Side-chain swaps in a minibinder directed at a cohesin domain-containing protein

The starting design was a 63-residue minibinder, modelled with two helices and their connecting loop lying across strands and loops of its target, a cohesin domain-containing protein from Pseudomonadota. All structures and binding outcomes here were predicted by computation, and none was measured.

Target sequence: MIKQLKAAIAGIALYAASGVADAAIDLHFAPLNQTADTIEIGLSISGLGDAALGTYDFNIQFESTHLAFAGVAFGDPVLGNELDVFNLGGNSVAADLLAPGVLNLFESSLDDAADLQALQADSFMLAVIRFNVLRSGSSELDLLINSLADAGGDGLSANTAQLTVNPVAAVPLPGMFWPMVGGFWVVFKRRRG

Starting design: MKSKAEKELEERFKRIKERFKKFFANMPSNYTPEQREQRYQGQLKAIDEFYEREKKLLKRKEK

This is the structural model for those sequences.
């Protein structure tokens, strides 16, 4: 159990990327989970080295014909949030759709710079982003770095992230689902309402 | 009236505020001036709210 929490740091893949000297700080998307109608994408940072991340502001461009933003969880759902190193709610977050297909994510730590420097890992997950799948087929996620700053507020440079996603096929045969029992009618009205 | 610990907490949060001011001063921005100001003021409010919570916890421990 505990080793799976540490293995969820399975930034082992990100660890291999962070082996680049003079360190490119890298931002990465990774698909985490996919169902028939949802996809979850992890956003991670690696290669911080001795730097500690204090604040970020990103735009994520996605194809709004294929995906609808459905929510975000900041930090790692298993390991916690490296911008809240004491797990006391010491972070400020925002997620906003600025336009169709443009999601803004903002997070700033309220931990003291010394604590971030001492306790923050050099690679970790920033957020899990959930999308509803509107249309099957290939589509792209692109990250635009508006700002990235260390624990002192000084700018950091990083390689941006991109990912091509190919969500699963659409719902099964329509004819088989339309002989509905009465309970489905109630649920269907509630969801529209 | 403020304890040594409360004064240290105040100084910590002054440093946190200065960090955020530095971040927003250097932000290249796709925001309108109104959006930028809203984010900045929201962040200052979040800092103040977190400070007040930490201060309450500190005073509870000093009981």
């Amino acid at each position: 159990m505990i080793k799976q929490l540490k293995a969820a740091i399975a930034g082992i893949a990100l660890y291999a990327a962070s082996g680049v000297a003079d360190a490119a700080i890298d931002l990465h998307f990774a698909p985490l989970n996919q169902t028939a109608d949802t996809i979850e994408i992890g956003l991670s940072i690696s290669g911080l080295g001795d730097a500690a991340l204090g604040t970020y502001d990103f735009n994520i461009q996605f194809e709004s014909t294929h995906l609808a933003f459905a929510g975000v969880a900041f930090g790692d759902p298993v390991l916690g949030n490296e911008l809240d190193v004491f797990n006391l709610g010491g972070n400020s977050v925002a997620a906003d759709l600025l336009a169709p297909g443009v999601l803004n994510l903002f997070e700033s730590s309220l931990d003291d710079a010394a604590d971030l420097q001492a306790l923050q890992a050099d690679s970790f997950m920033l957020a899990v982003i959930r999308f509803n799948v509107l249309r099957s087929g290939s589509s792209e996620l692109d990250l635009l770095i508006n700002s990235l700053a260390d624990a002192g507020g000084d700018g950091l440079s990083a390689n941006t992230a991109q990912l091509t996603v190919n969500p699963v096929a659409a719902v099964p045969l329509p004819g088989m689902f339309w002989p509905m029992v009465g309970g489905f009618w109630v649920v269907f009205k509630r969801r529209r309402g | 009236m403020k304890s040594k610990a409360e004064k240290e907490l105040e100084e910590r949060f002054k440093r946190i505020k200065e960090r955020f001011k530095k971040f927003f001063a250097n932000m290249p921005s796709n925001y309108t001036p109104e959006q930028r100001e809203q984010r900045y003021q929201g962040q200052l409010k979040a800092i103040d709210e977190f400070y007040e919570r930490e201060k309450k916890l500190l005073k509870r421990k000093e009981k």

Along the binder's first helix, Arg12 and Arg15 met target Asp112, and Ile16 rested on target Leu110. Binder Arg19 hydrogen-bonded to the target backbone at Ser109, Asp111 and Ala151, Lys22 paired with target Asp154, and Phe23 covered target Thr55, Phe106, Ser147 and Ala149. The binder's loop placed Met27 and Tyr31 against target Asp57, and Asn30 against target Asn146. From the second helix, Arg39 formed salt bridges with target Asp57 and Asp96, Gln43 reached target Ser92 and Phe106, and Phe50 and Arg53 lay along the target loop from Leu88 to Gly90. All swaps below were in the binder, each mutant being built on the best design so far, called the working design.

Predicted binding of the target after Ile16Phe + Phe24Tyr deteriorated sharply. Binder Ile16 had sat against target Leu110, while Phe24 only grazed target Phe106. The mutant could not be placed reliably, so crowding by a ring at position 16 was only one possible cause.

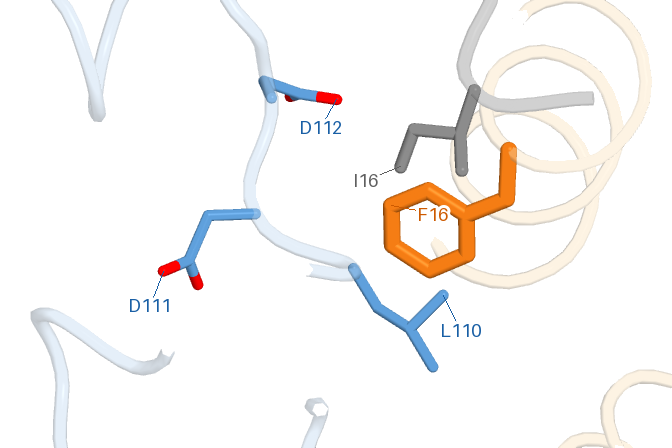
Ile16Phe beside target Leu110, Asp111 and Asp112, with the old side chain in gray, the new one in orange and target residues in blue. The close-ups each come from a single predicted structure, whose polar contacts are dashed; the text follows the consensus of the predictions, so the two can differ.

Relative to the working design, Arg15Lys + Arg19Ala + Lys22Asp was predicted to bind far worse. No dependable complex emerged. Alanine could not supply the hydrogen bonds of the binder's Arg19 side chain, and aspartate reversed the charge that had faced target Asp154. Either change could have been costly.

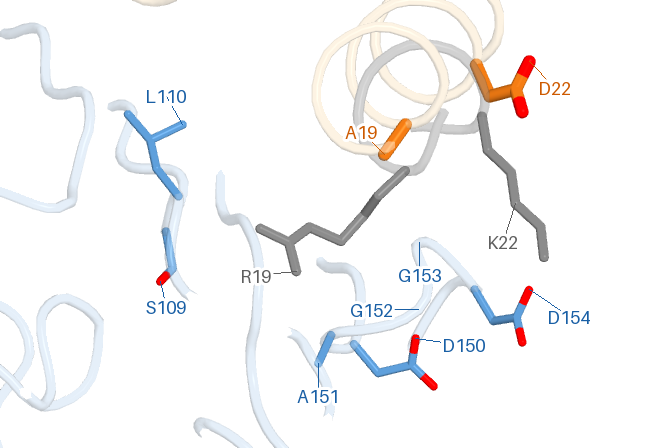
Arg19Ala and Lys22Asp with target Ser109, Leu110 and Asp150 through Asp154.

The binder bearing Lys22Gln + Phe23Ser was expected to engage the target much less tightly than the working design did. Its position on the target was unresolved. Glutamine lacked the charge to pair with target Asp154, and serine presumably offered little nonpolar surface to the patch around target Thr55 and Ala149.

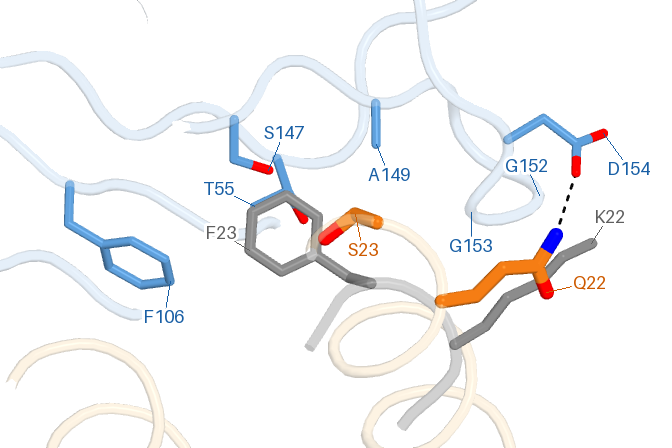
Phe23Ser and Lys22Gln near target Thr55, Phe106, Ala149 and Asp154.

The Arg19Leu + Pro28Tyr mutant's computed binding fell far short of the working design's. Binder Pro28 had only brushed target Asn146, whereas Arg19 had linked separate stretches of target backbone through hydrogen bonds that leucine cannot make. This made Arg19Leu the likelier cause, although no trustworthy pose was available to check.

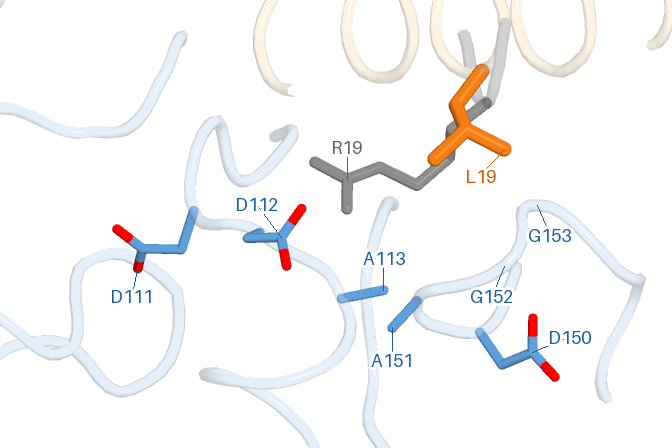
Arg19Leu among target Asp111, Asp112, Ala151 and Gly152.

Modelled binding after Ile16Tyr + Phe20Leu + Lys22Leu worsened greatly, with no convincing placement. The swaps put a ring beside target Leu110, shrank a side chain in light contact with target Ser108, and removed the charge facing target Asp154. Their effects could not be separated.

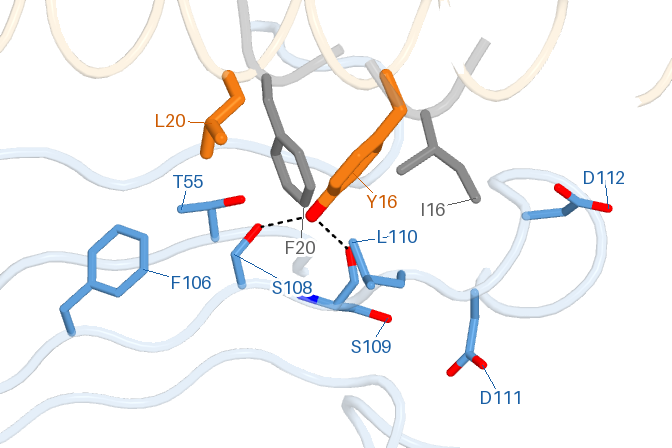
Ile16Tyr and Phe20Leu near target Phe106, Ser108 and Leu110.

Compared with the working design, Ile16Val + Gly42Gln probably bound better, according to the prediction. Binder Val16 lay on target Leu110 as isoleucine had, and position 42 made no lasting contact before or after, so the contacts did not explain the gain. Valine may have fitted more easily, or replacing a flexible glycine may have steadied the second helix. Both swaps entered the working design.

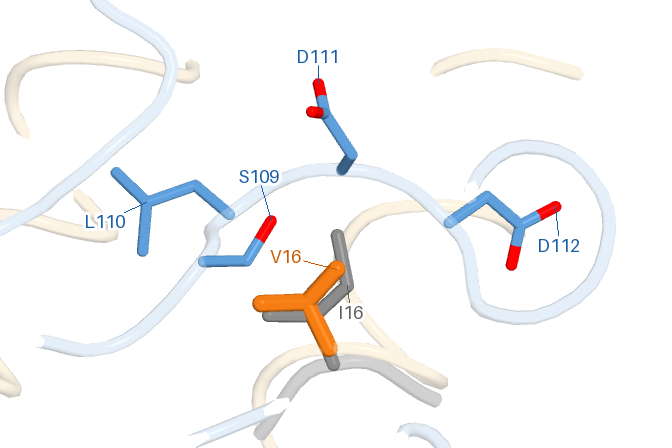
Ile16Val beside target Ser109 through Asp112.

The binder carrying Lys22Asn + Phe50Val + Arg53Thr was predicted to hold the target far less tightly than the new working design did. It lost the salt bridge to target Asp154 and the hydrogen bond to the backbone of target Leu88. Binder Val50 still reached target Gly90 and Leu110, but not Gly89. New packing by binder Phe20 on target Ser108 and binder Ile47 on target Leu110 evidently did not compensate.

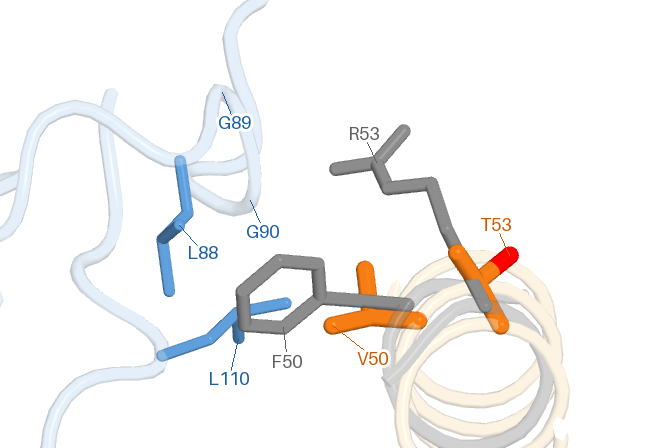
Phe50Val and Arg53Thr with target Leu88, Gly89, Gly90 and Leu110.

In predicted binding, the Phe13Asp + Phe23Val + Tyr31Phe mutant outperformed the working design. Binder Asp13 gave up a marginal contact with target Leu110. Binder Val23 kept target Thr55 and Ala149, left Phe106 and Ser147, and gained Gly153. Lacking a hydroxyl, binder Phe31 traded hydrogen bonds with target Asp57 and Asn104 for nonpolar contact with target Leu98. Elsewhere, binder Tyr51 gained a hydrogen bond to the backbone of target Leu110, although binder Asn30 lost its packing on target Asn146 and binder Glu8 approached the like-charged target Asp112. No single swap could be credited, and all three were carried forward.

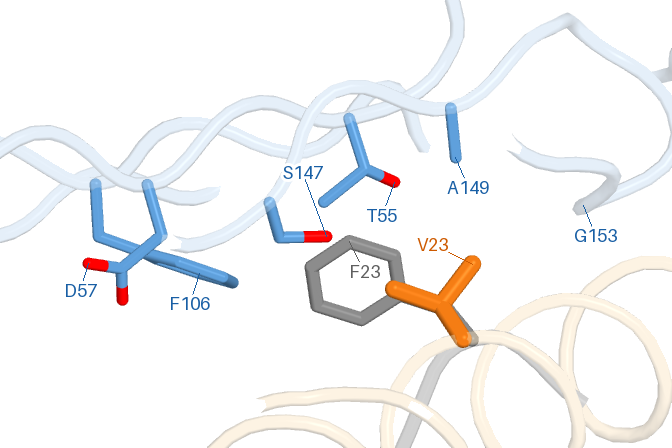
Phe23Val near target Thr55, Phe106, Ser147, Ala149 and Gly153.

Computed binding after Asn26Leu + Leu44Met remained comparable. Neither binder position made sustained contact with the target in either form, which probably explained the indifference. The swaps were not kept.

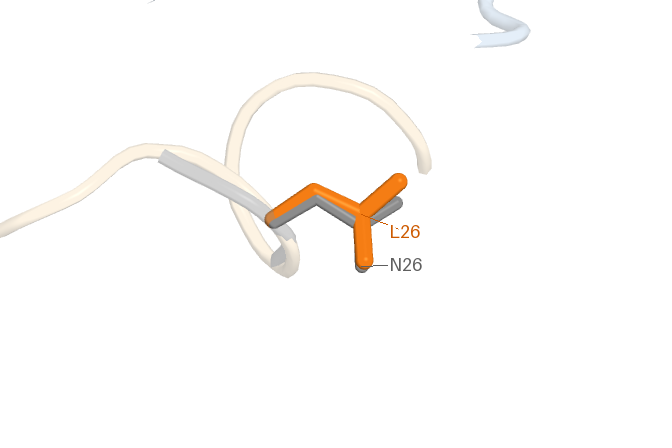
Asn26Leu, with no target residue near enough to be drawn.

Relative to the working design, Arg19Lys + Val23Arg + Phe50Met was expected to bind much worse. No reliable pose resulted. Lysine kept the charge at binder position 19 but lacked arginine's broad array of hydrogen-bond donors. A long, charged side chain at position 23, or loss of the ring at position 50, may also have contributed.

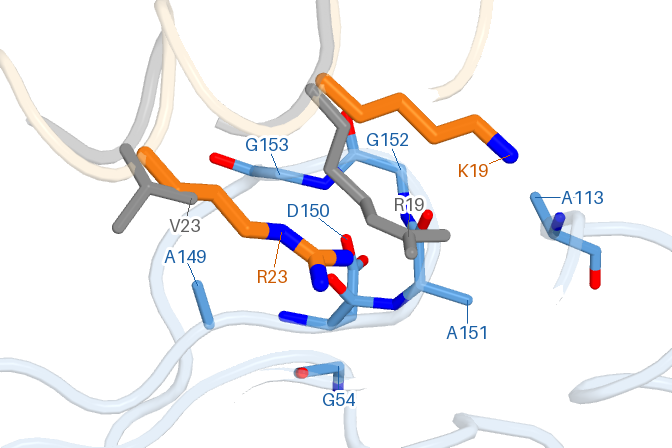
Arg19Lys and Val23Arg, laid onto the earlier design's pose, near target Ala149 through Gly153.

The binder bearing Lys22Ala + Arg39Thr engaged the target far less tightly in the prediction than the working design did. Its placement was uncertain. The swaps removed the partners of target Asp154, Asp57 and Asp96, along with the arginine that bonded to target Asn104, suggesting that this acidic surface needed matching positive charge.

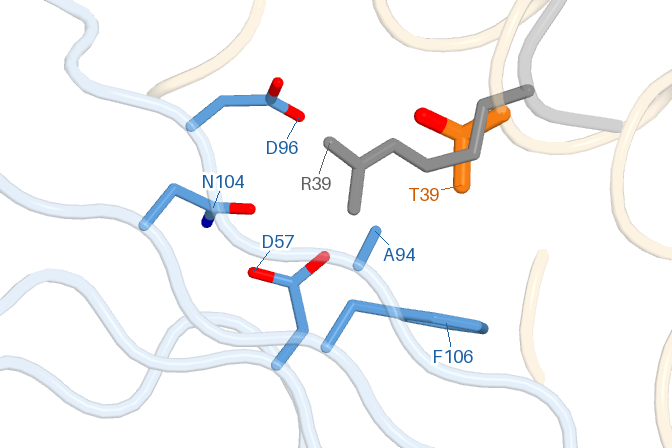
Arg39Thr near target Asp57, Asp96, Asn104 and Phe106.

The Arg15Asn + Val16Ile + Asn30Gln mutant underperformed the working design in modelled binding by a wide margin. Binder Ile16 still touched target Leu110, and Gln30 still hydrogen-bonded to target Asn146. However, the salt bridges from binder position 15 to target Asp112 and from binder Arg12 to target Asp115 disappeared, as did contact between binder Val23 and target Ala149. These losses plausibly outweighed a new hydrogen bond from binder Lys22 to the backbone of target Gly152.

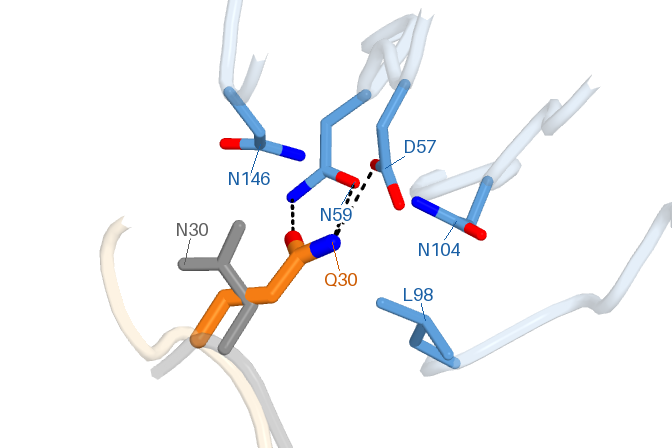
Asn30Gln near target Asp57, Asn59 and Asn146.

Predicted binding after Phe31Thr + Gln43Phe + Glu54Tyr deteriorated severely. Binder Thr31 no longer reached target Leu98, and Phe43 exchanged the hydrogen bond to target Ser92 and contact with Phe106 for packing on target Ser108 and Leu110. Binder Tyr54 settled against target Leu88, but binder Arg12 again lost target Asp115. The added aromatic packing apparently could not replace what was given up.

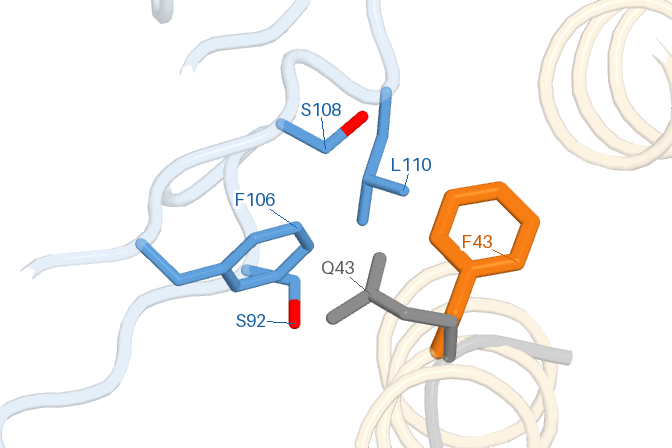
Gln43Phe with target Ser92, Phe106, Ser108 and Leu110.

Against the working design, Arg15Tyr + Arg19Trp + Lys22Thr was computed to bind far worse. It gave no credible complex. The first helix lost positive charges facing target Asp112, Asp154 and the backbone between them in space, and a bulky tryptophan was unlikely to reproduce the hydrogen bonding of binder Arg19.

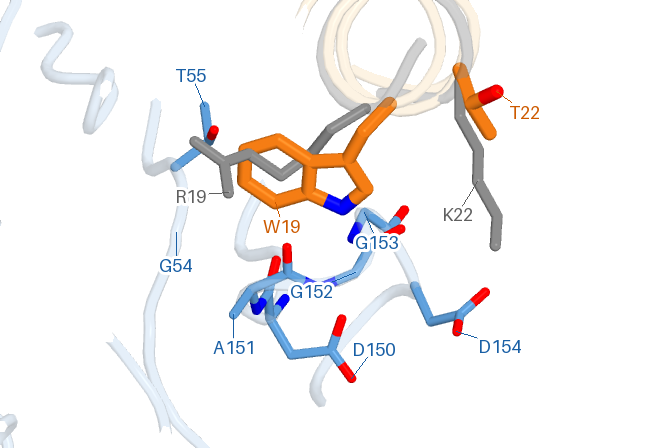
Arg19Trp and Lys22Thr, laid onto the earlier design's pose, near target Thr55 and Asp150 through Asp154.

The binder carrying Val16Tyr + Asn30Gln was predicted to engage the target much less tightly than the working design did. Binder Tyr16 gained hydrogen bonds to the target backbone at Leu110 and Asp112, and Gln30 kept the bond to target Asn146. Yet binder Arg12 lost target Asp115, and binder Arg19 stopped packing against target Ala151. The ring may have displaced its neighbours, although Asn30Gln, present in an earlier poor mutant too, could not be excluded as a cause.

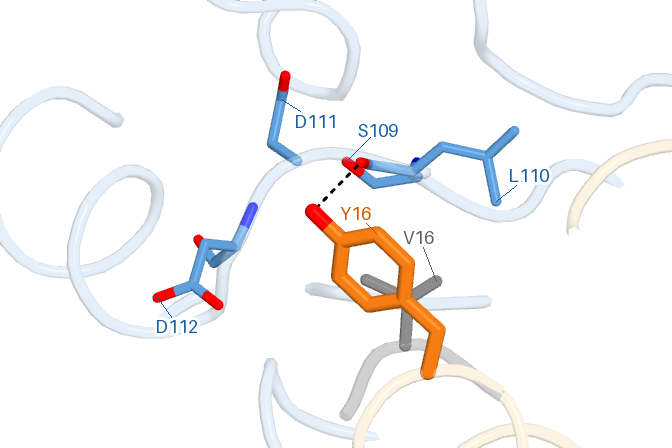
Val16Tyr beside target Ser109, Leu110, Asp111 and Asp112.

The best design overall was the starting design with Phe13Asp + Ile16Val + Phe23Val + Tyr31Phe + Gly42Gln. It was predicted to bind far better than the start, with a confidently modelled interface.

Final design: MKSKAEKELEERDKRVKERFKKVFANMPSNFTPEQREQRYQQQLKAIDEFYEREKKLLKRKEK

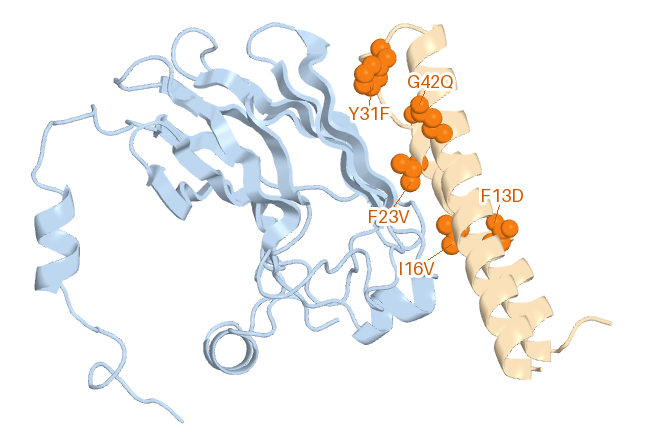
The whole final complex, with the target in pale blue, the binder in pale orange and side chains differing from the start as orange spheres.

The predictions favored a binder that met this acidic target with positive side chains: Arg12 and Arg15 for target Asp115 and Asp112, Lys22 for target Asp154, Arg39 for target Asp57 and Asp96, and Arg19 for the target backbone. Every mutant that replaced binder Arg15, Arg19, Lys22 or Arg39 fared far worse, although swaps always came in groups and individual roles remained inferences.

Around these charges, the favored binder had compact nonpolar valines at positions 16 and 23, facing target Leu110 and the Thr55 and Ala149 patch, and phenylalanines at positions 31 and 50, facing target Leu98 and the Leu88 to Gly90 loop. It also kept hydrogen-bonding side chains at positions 30, 43, 51 and 53. The predictions argued against removing or reversing the interface's positive charges, placing a ring at position 16 or a polar or charged residue at position 23, and trading established polar contacts for extra bulk.